# Binding along a strand of a Sulfolobus alcohol dehydrogenase

A valine lies at the center of this site, on a strand whose backbone is open to hydrogen bonding and which is flanked by helices. It belongs to the iron-containing alcohol dehydrogenase of Sulfolobus acidocaldarius, and the sequence used here may be one domain of that protein. The binder is a nanobody (VHH).

Target sequence: MEIKEHIINLPKHIYTGYGILDNFRNYLQTLNLPQPFLVITGPVIHQEIFSKRIEEHIKDFKYEVVIVNKSDLSEAEKVEDIARQKGIKTILGVGGGTVIDIAKFTAYKIDLSLIHI

Starting nanobody: QVQLQESGGGLVMTGGSLRLSCAVSGRTDDVHFVAWFRQAPGKEREFVSGMDLYTGKTYSADSVKDRFTISRDKTKNTVYLQMNSLKPEDTAVYYCAASLTFSKERYLRTEAYDYWGQGTQVTVSS

Folding the sequences together gives this model.
Amino acid sequence: MEIKEHIINLPKHIYTGYGILDNFRNYLQTLNLPQPFLVITGPVIHQEIFSKRIEEHIKDFKYEVVIVNKSDLSEAEKVEDIARQKGIKTILGVGGGTVIDIAKFTAYKIDLSLIHI
Amino acid sequence: QVQLQESGGGLVMTGGSLRLSCAVSGRTDDVHFVAWFRQAPGKEREFVSGMDLYTGKTYSADSVKDRFTISRDKTKNTVYLQMNSLKPEDTAVYYCAASLTFSKERYLRTEAYDYWGQGTQVTVSS
Repeated sequence: MEIKEHIINLPKHIYTGYGILDNFRNYLQTLNLPQPFLVITGPVIHQEIFSKRIEEHIKDFKYEVVIVNKSDLSEAEKVEDIARQKGIKTILGVGGGTVIDIAKFTAYKIDLSLIHI
Repeated sequence: QVQLQESGGGLVMTGGSLRLSCAVSGRTDDVHFVAWFRQAPGKEREFVSGMDLYTGKTYSADSVKDRFTISRDKTKNTVYLQMNSLKPEDTAVYYCAASLTFSKERYLRTEAYDYWGQGTQVTVSS
């Protein structure tokens, strides 16, 4: 199967999908990345986008959700510790700015693949 | 580090009400989900009710959803469990638990929770 997204070589693999909300479940199934996922998102995106539109499409996947508020070392260390403690196998970043910075750092630091949307 | 302290337990007659409190201290901004569990003698801890502290969304076991209400006072970092129409089968030690993450698959399980309080006894008599 051919995957049509951009790969950025910082962590193990970075998968970025444009417009994937319409087919998100199928997109994740095609990637077949190991579970459980750590969903990293912000408070607004969590409440308005993830909970309302994304969660239904990934309900059959094993995942944990963590909220980040700022792009600093303390937040990054918190997320890294959570990922290690919870046995996370893939990072799923939902959002921009702060979220993507933390997601990239975490995936790189513990050598995991990253899905960004 | 997060610390949880329950209070408000006690003895109450069938049909009565109690309000439990869970005071959350330490790195309170790190807490994503707070839940109440209970454990009757000889039984395993079971989920009662929980709240996502970012969305305000609440979850309750079917056995209590019409009688128990979870709520939060952000200014006091305290989560409450209002228990109405109490029955003898509600007799248990009630525990507050906190998680730094939320999982829709795992929130019913004790293993999902990173921090626990010491518990408060609720006894419902006939």

All structures and outcomes here are computed, and none is measured. Numbering runs sequentially along each chain and follows no antibody scheme. Substitutions are always in the binder, and each mutant is built on the running best and compared with it.

In the starting model, binder F102 in the CDR3 loop pairs its backbone with that of target V65, while binder T101 and R106 engage target E64. Binder H32 in CDR1 and Y54 in CDR2 rest against target I67. Binder D30 and D114 form salt bridges with target K78 and K86, respectively.

## CDR2 and CDR3 along the target strand

Mutant 1. What happens with Y54E + L100Y, which puts an acid in CDR2 and an aromatic ring in CDR3?

Result: The pair is predicted to impair binding greatly. Binder Y54 and L100 originally lie against target I67 and I82, respectively, but the mutant cannot be placed reliably on the target. A charge beside one isoleucine or extra bulk beside the other could be responsible, and this mutant cannot separate them.

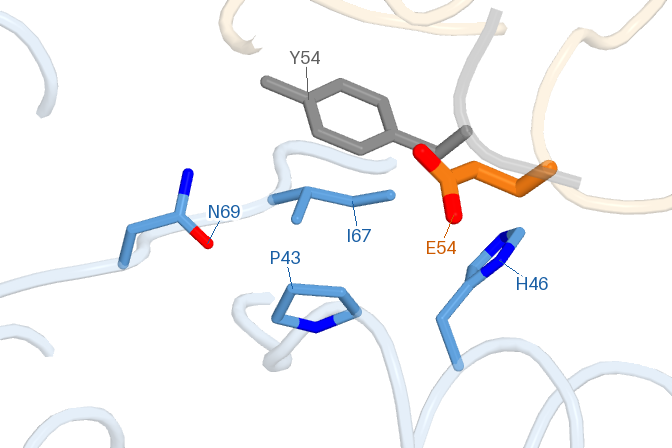
Y54E is shown near target P43, H46, I67 and N69, with the old side chain gray, the new one orange and target residues blue. These views use one predicted model apiece and draw its polar contacts as dashes; the text goes by what most predictions agree on, which may be fewer bonds.

Mutant 2. How does S103K, a long cation in place of a small CDR3 hydroxyl, affect the design?

Result: It is computed to be strongly unfavorable. Binder S103 hydrogen bonds to the backbone of target Y63 and sits against target E64. The mutant has no dependable bound structure, so it is only an inference that lysine is too long for a position so close to the strand.

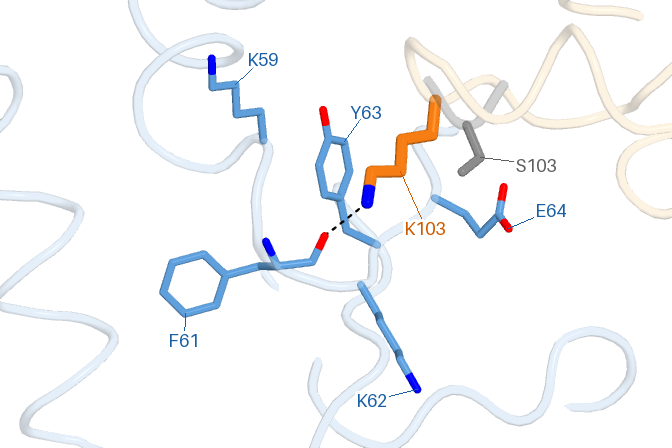
S103K is shown with target K59, F61, K62, Y63 and E64.

Mutant 3. What does lysine do two positions earlier in CDR3, as T101K?

Result: This mutant is predicted to bind far worse, and the starting design remains the running best. Binder T101 hydrogen bonds to target E64 and nestles against E64, V65 and I82, a mixed surface suited to threonine's hydroxyl and methyl groups. No convincing complex emerges with lysine, which probably cannot fit the same space.

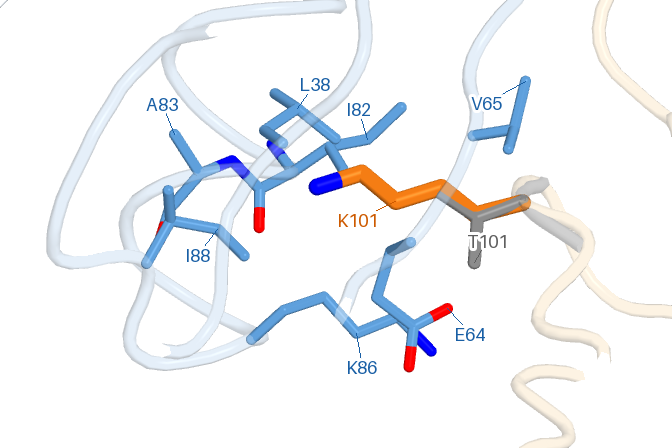
T101K, laid onto the earlier design's pose, is shown among target residues including E64, V65, I82 and K86.

Mutant 4. What follows from Y54N, which trades the CDR2 ring for a short amide?

Result: Y54N is predicted to improve binding greatly and joins the running best. Where tyrosine touches only target I67, asparagine keeps that contact, adds packing with target P43 and H46, and hydrogen bonds to H46 and the P43 backbone. A compact group that both donates and accepts hydrogen bonds seems to suit this polar helical patch. The gain comes even though binder T55 and K104 lose their packing against target Q47 and E55, respectively.

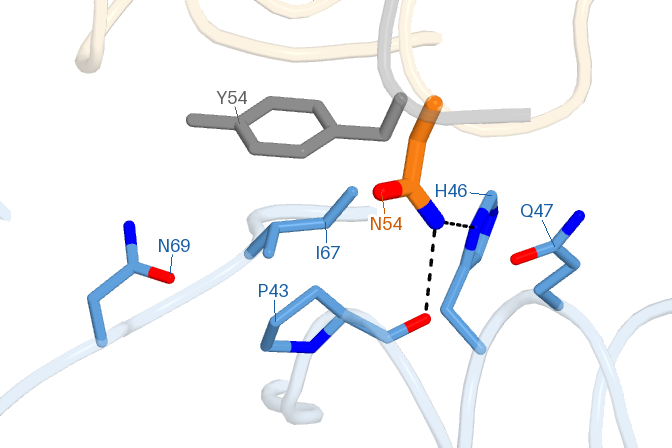
Y54N is shown with target P43, H46, Q47, I67 and N69.

## CDR3 at the strand edge and the adjoining helix

Mutant 5. How does the design respond to F102Q, a flexible amide in place of a CDR3 phenyl ring?

Result: The substitution is computed to be highly unfavorable. Binder residue 102 keeps its backbone hydrogen bond with target V65, and binder T55 regains contact with target Q47, so the contacts do not explain the loss. The ring may help hold CDR3 in shape.

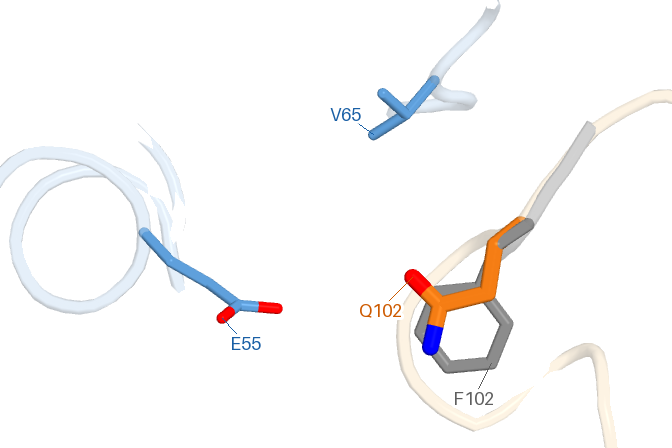
F102Q is shown with target E55 and V65.

Mutant 6. What is the effect of K104N, which shortens a CDR3 side chain and removes its charge?

Result: The mutant is predicted to bind better and becomes the running best. Binder K104 only grazes target E55. Asparagine instead hydrogen bonds to the backbones of target K59, F61 and Y63, lies against Y63, and pairs its own backbone with that of Y63. The short amide appears to fit where the target's loop enters the strand. Elsewhere, binder N54 gains packing and hydrogen bonds with target Q47, while binder D30 loses its packing against target K78.

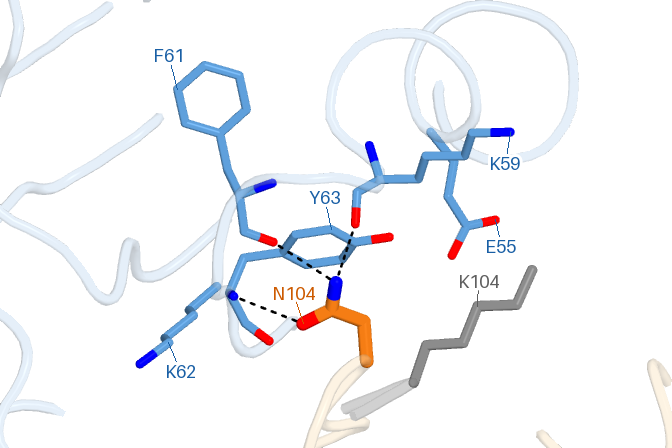
K104N is shown with target E55, K59, F61, K62 and Y63.

Mutant 7. How does T101H, which brings a polar ring into CDR3, compare?

Result: It is predicted to impair binding severely. Histidine preserves the hydrogen bond to target E64 and the contact with I82, but leaves target V65 and leans on E64 and K86. Binder L100 also loses target I82, and binder N104 loses its bond to the target K59 backbone. Together with T101K, this suggests that the position has little room for a larger side chain.

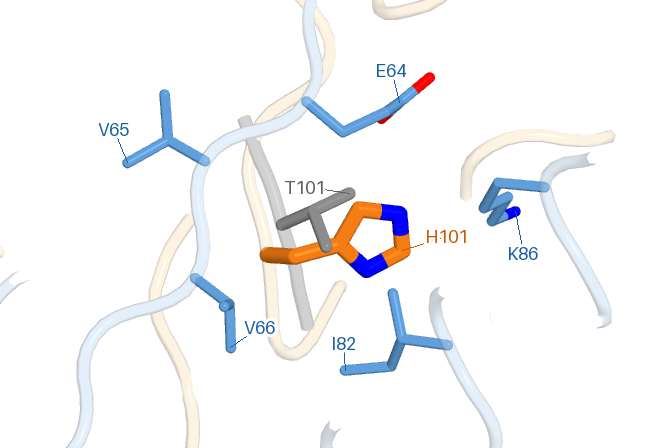
T101H is shown with target E64, V65, V66, I82 and K86.

Mutant 8. What comes of S103N, an exchange of hydroxyl for amide in CDR3?

Result: Predicted binding is far worse. In the running best, binder S103 hydrogen bonds to target E64. Asparagine does so too, and both it and binder T101 now press against E64, while binder N54 loses a hydrogen bond to target Q47. These modest shifts hardly account for so large a drop, although S103K and S103N both point to a need for a small residue.

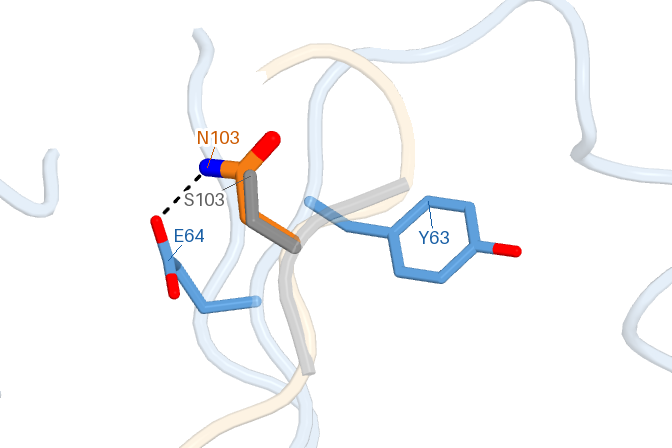
S103N is shown with target Y63 and E64.

Mutant 9. What does L100M, an unbranched nonpolar chain in place of a branched one, do in CDR3?

Result: Predicted binding is essentially unchanged, and leucine stays. Either side chain lies against target I82, so the two appear to cover this nonpolar spot about equally well.

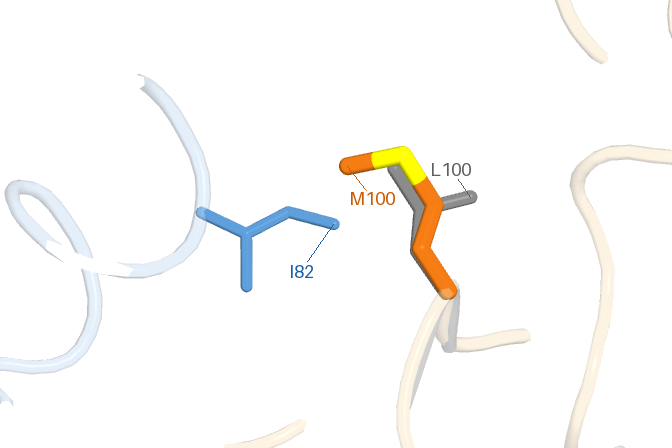
L100M is shown with target I82.

## CDR1 and CDR3 around the strand

Mutant 10. What happens when D29F replaces a CDR1 acid with an aromatic residue?

Result: The substitution is computed to be about neutral and is not kept. Neither side chain makes lasting contact with the target, which plausibly explains why so large a chemical change matters so little.

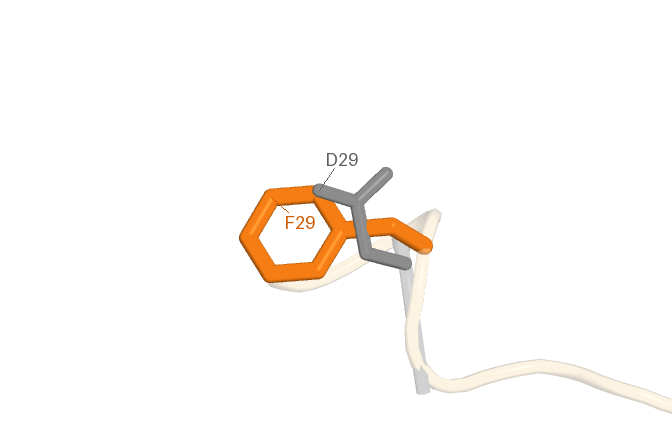
D29F is shown with no target residue near enough to draw.

Mutant 11. How does H32F + N104P fare, with a phenyl ring in CDR1 and a proline in CDR3?

Result: The pair is predicted to impair binding. Binder F32 adds packing with target H46 and V66 but lacks histidine's hydrogen bond to the target V65 backbone. Binder P104, with neither a side-chain amide nor a backbone NH, still touches target Y63 but loses the bonds to K59, F61 and Y63. Binder N54 also leaves target Q47, and binder R106 approaches the similarly charged target K86, although binder S103 gains a bond to the target Y63 backbone. Lost hydrogen bonds are a likely cause, but neither substitution can be singled out.

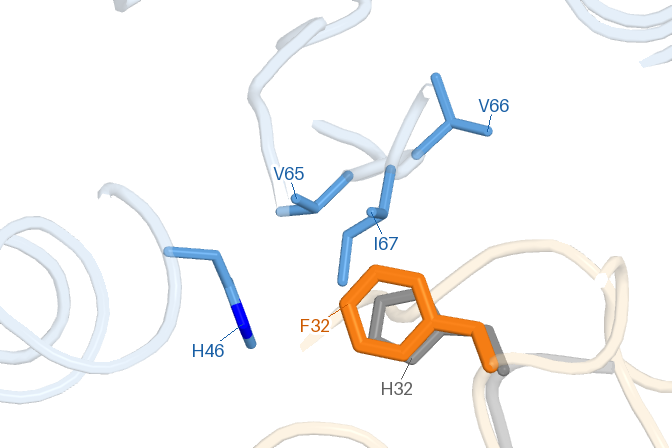
H32F is shown with target H46, V65, V66 and I67.

Mutant 12. What about H32Y + L100D, which places a phenol in CDR1 and an acid in CDR3?

Result: This combination is computed to be very unfavorable. Binder Y32 keeps the packing with target V65 and I67 and now touches and hydrogen bonds to H46, but gives up the bond to the V65 backbone. Binder D100 still meets target I82, setting a charge against a nonpolar side chain. Binder N54 loses part of its contact with target Q47, and binder R106 again nears target K86. Either substitution, or both, could account for the penalty.

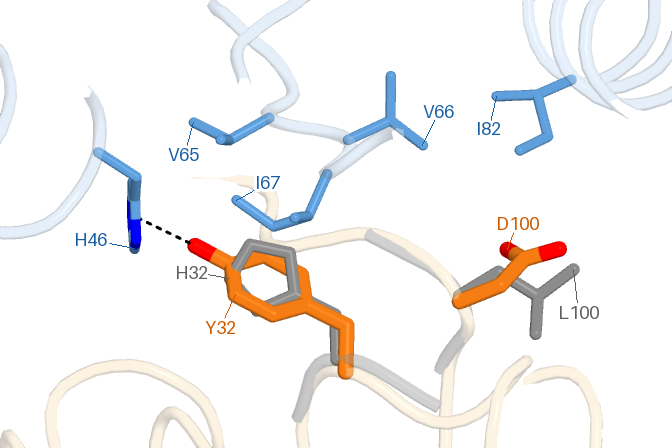
H32Y + L100D is shown with target H46, V65, V66, I67 and I82.

Mutant 13. What is the outcome of F102L, which makes this CDR3 position aliphatic?

Result: The mutant is predicted to bind much worse. The backbone pairing with target V65 survives. Binder N54 loses its contacts with target Q47, while binder D30 and T101 gain packing with target K78 and E64, respectively. Nothing in the contacts of residue 102 explains the drop. Since leucine and glutamine both fare badly, the ring's size or shape probably matters beyond its hydrophobicity.

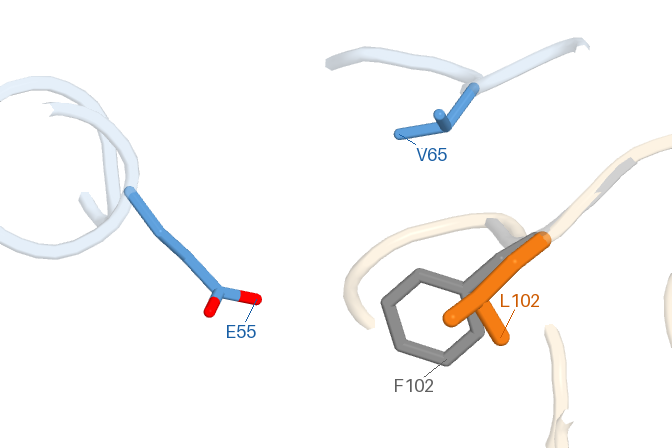
F102L is shown with target E55 and V65.

Mutant 14. How does D29F + E105Y, swapping acids for aromatic residues in CDR1 and CDR3, affect the design?

Result: The pair is computed to be favorable, and both substitutions enter the running best. Binder E105 touches only target K62, whereas tyrosine spreads across target P36, K62, Y63 and E64. Binder S103 also gains packing with E64. Binder F29 still makes no persistent contact, and D29F alone is about neutral, so E105Y is the likely source of the gain. Its broad ring may help by covering more surface and by removing a negative charge near target E64.

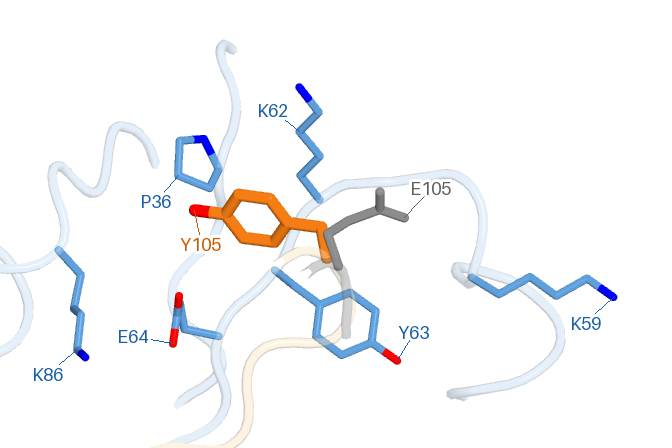
E105Y is shown with target residues including P36, K62, Y63 and E64.

Mutant 15. What does an aromatic ring do at the neighboring CDR3 position, as N104F?

Result: N104F is predicted to impair binding sharply and is dropped. Phenylalanine rests against target E55 and K59, and asparagine's hydrogen bonds to the backbones of target K59, F61 and Y63 disappear. Binder N54 also loses target Q47. Binder S103 gains a bond to the target Y63 backbone and binder T101 gains packing with target E64, but these apparently cannot replace the amide's network.

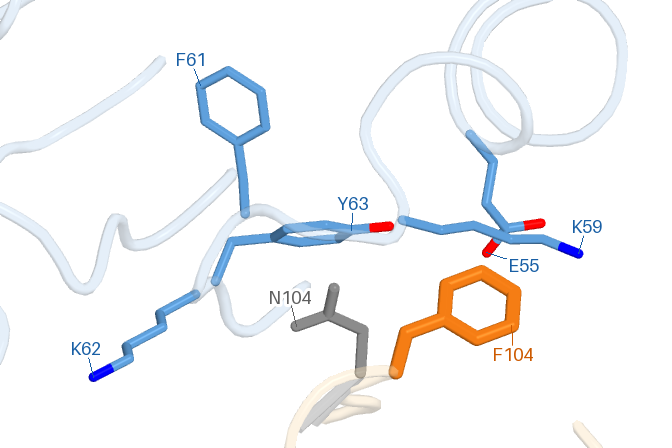
N104F is shown with target E55, K59, F61, K62 and Y63.

## The whole interface

The best design overall is mutant 14, which carries D29F + Y54N + K104N + E105Y relative to the start. It is predicted to bind far better than the starting nanobody, and its interface is modelled with confidence.

Final nanobody: QVQLQESGGGLVMTGGSLRLSCAVSGRTFDVHFVAWFRQAPGKEREFVSGMDLNTGKTYSADSVKDRFTISRDKTKNTVYLQMNSLKPEDTAVYYCAASLTFSNYRYLRTEAYDYWGQGTQVTVSS

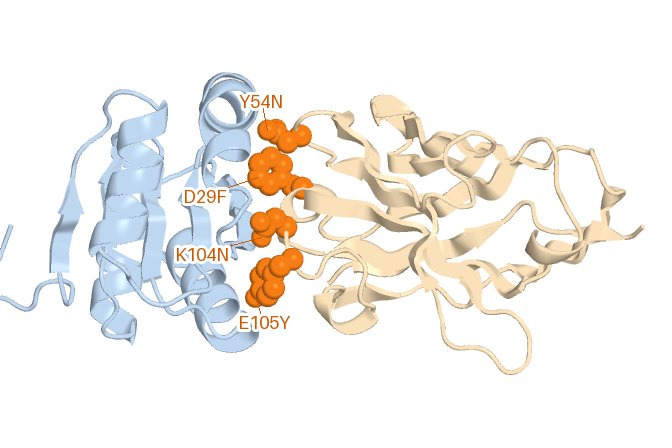
The final complex is shown with the target pale blue, the binder pale orange and the side chains that differ from the start as orange spheres.

The predictions favor a binder whose CDR3 follows the target strand from Y63 to V65 and hydrogen bonds to its backbone. In that loop they favor small hydroxyl residues at 101 and 103 to engage target E64, phenylalanine at 102, asparagine at 104 to reach the backbones of target K59, F61 and Y63, and tyrosine at 105 to cover the adjacent surface. Leucine or methionine at binder position 100 serves against target I82.

Outside CDR3, the models favor asparagine at binder position 54, facing target P43, H46 and Q47. They retain binder H32 against the target V65 backbone, though its replacements are tested only in pairs. Salt bridges from binder D30, K57 and D114 to target K78, E55 and K86, respectively, border the site, but their importance is untested. Binder position 29 accepts either aspartate or phenylalanine.

The predictions argue against enlarging binder residue 101 or 103, removing the ring at 102, or trading the hydrogen bonds at 104 for nonpolar bulk.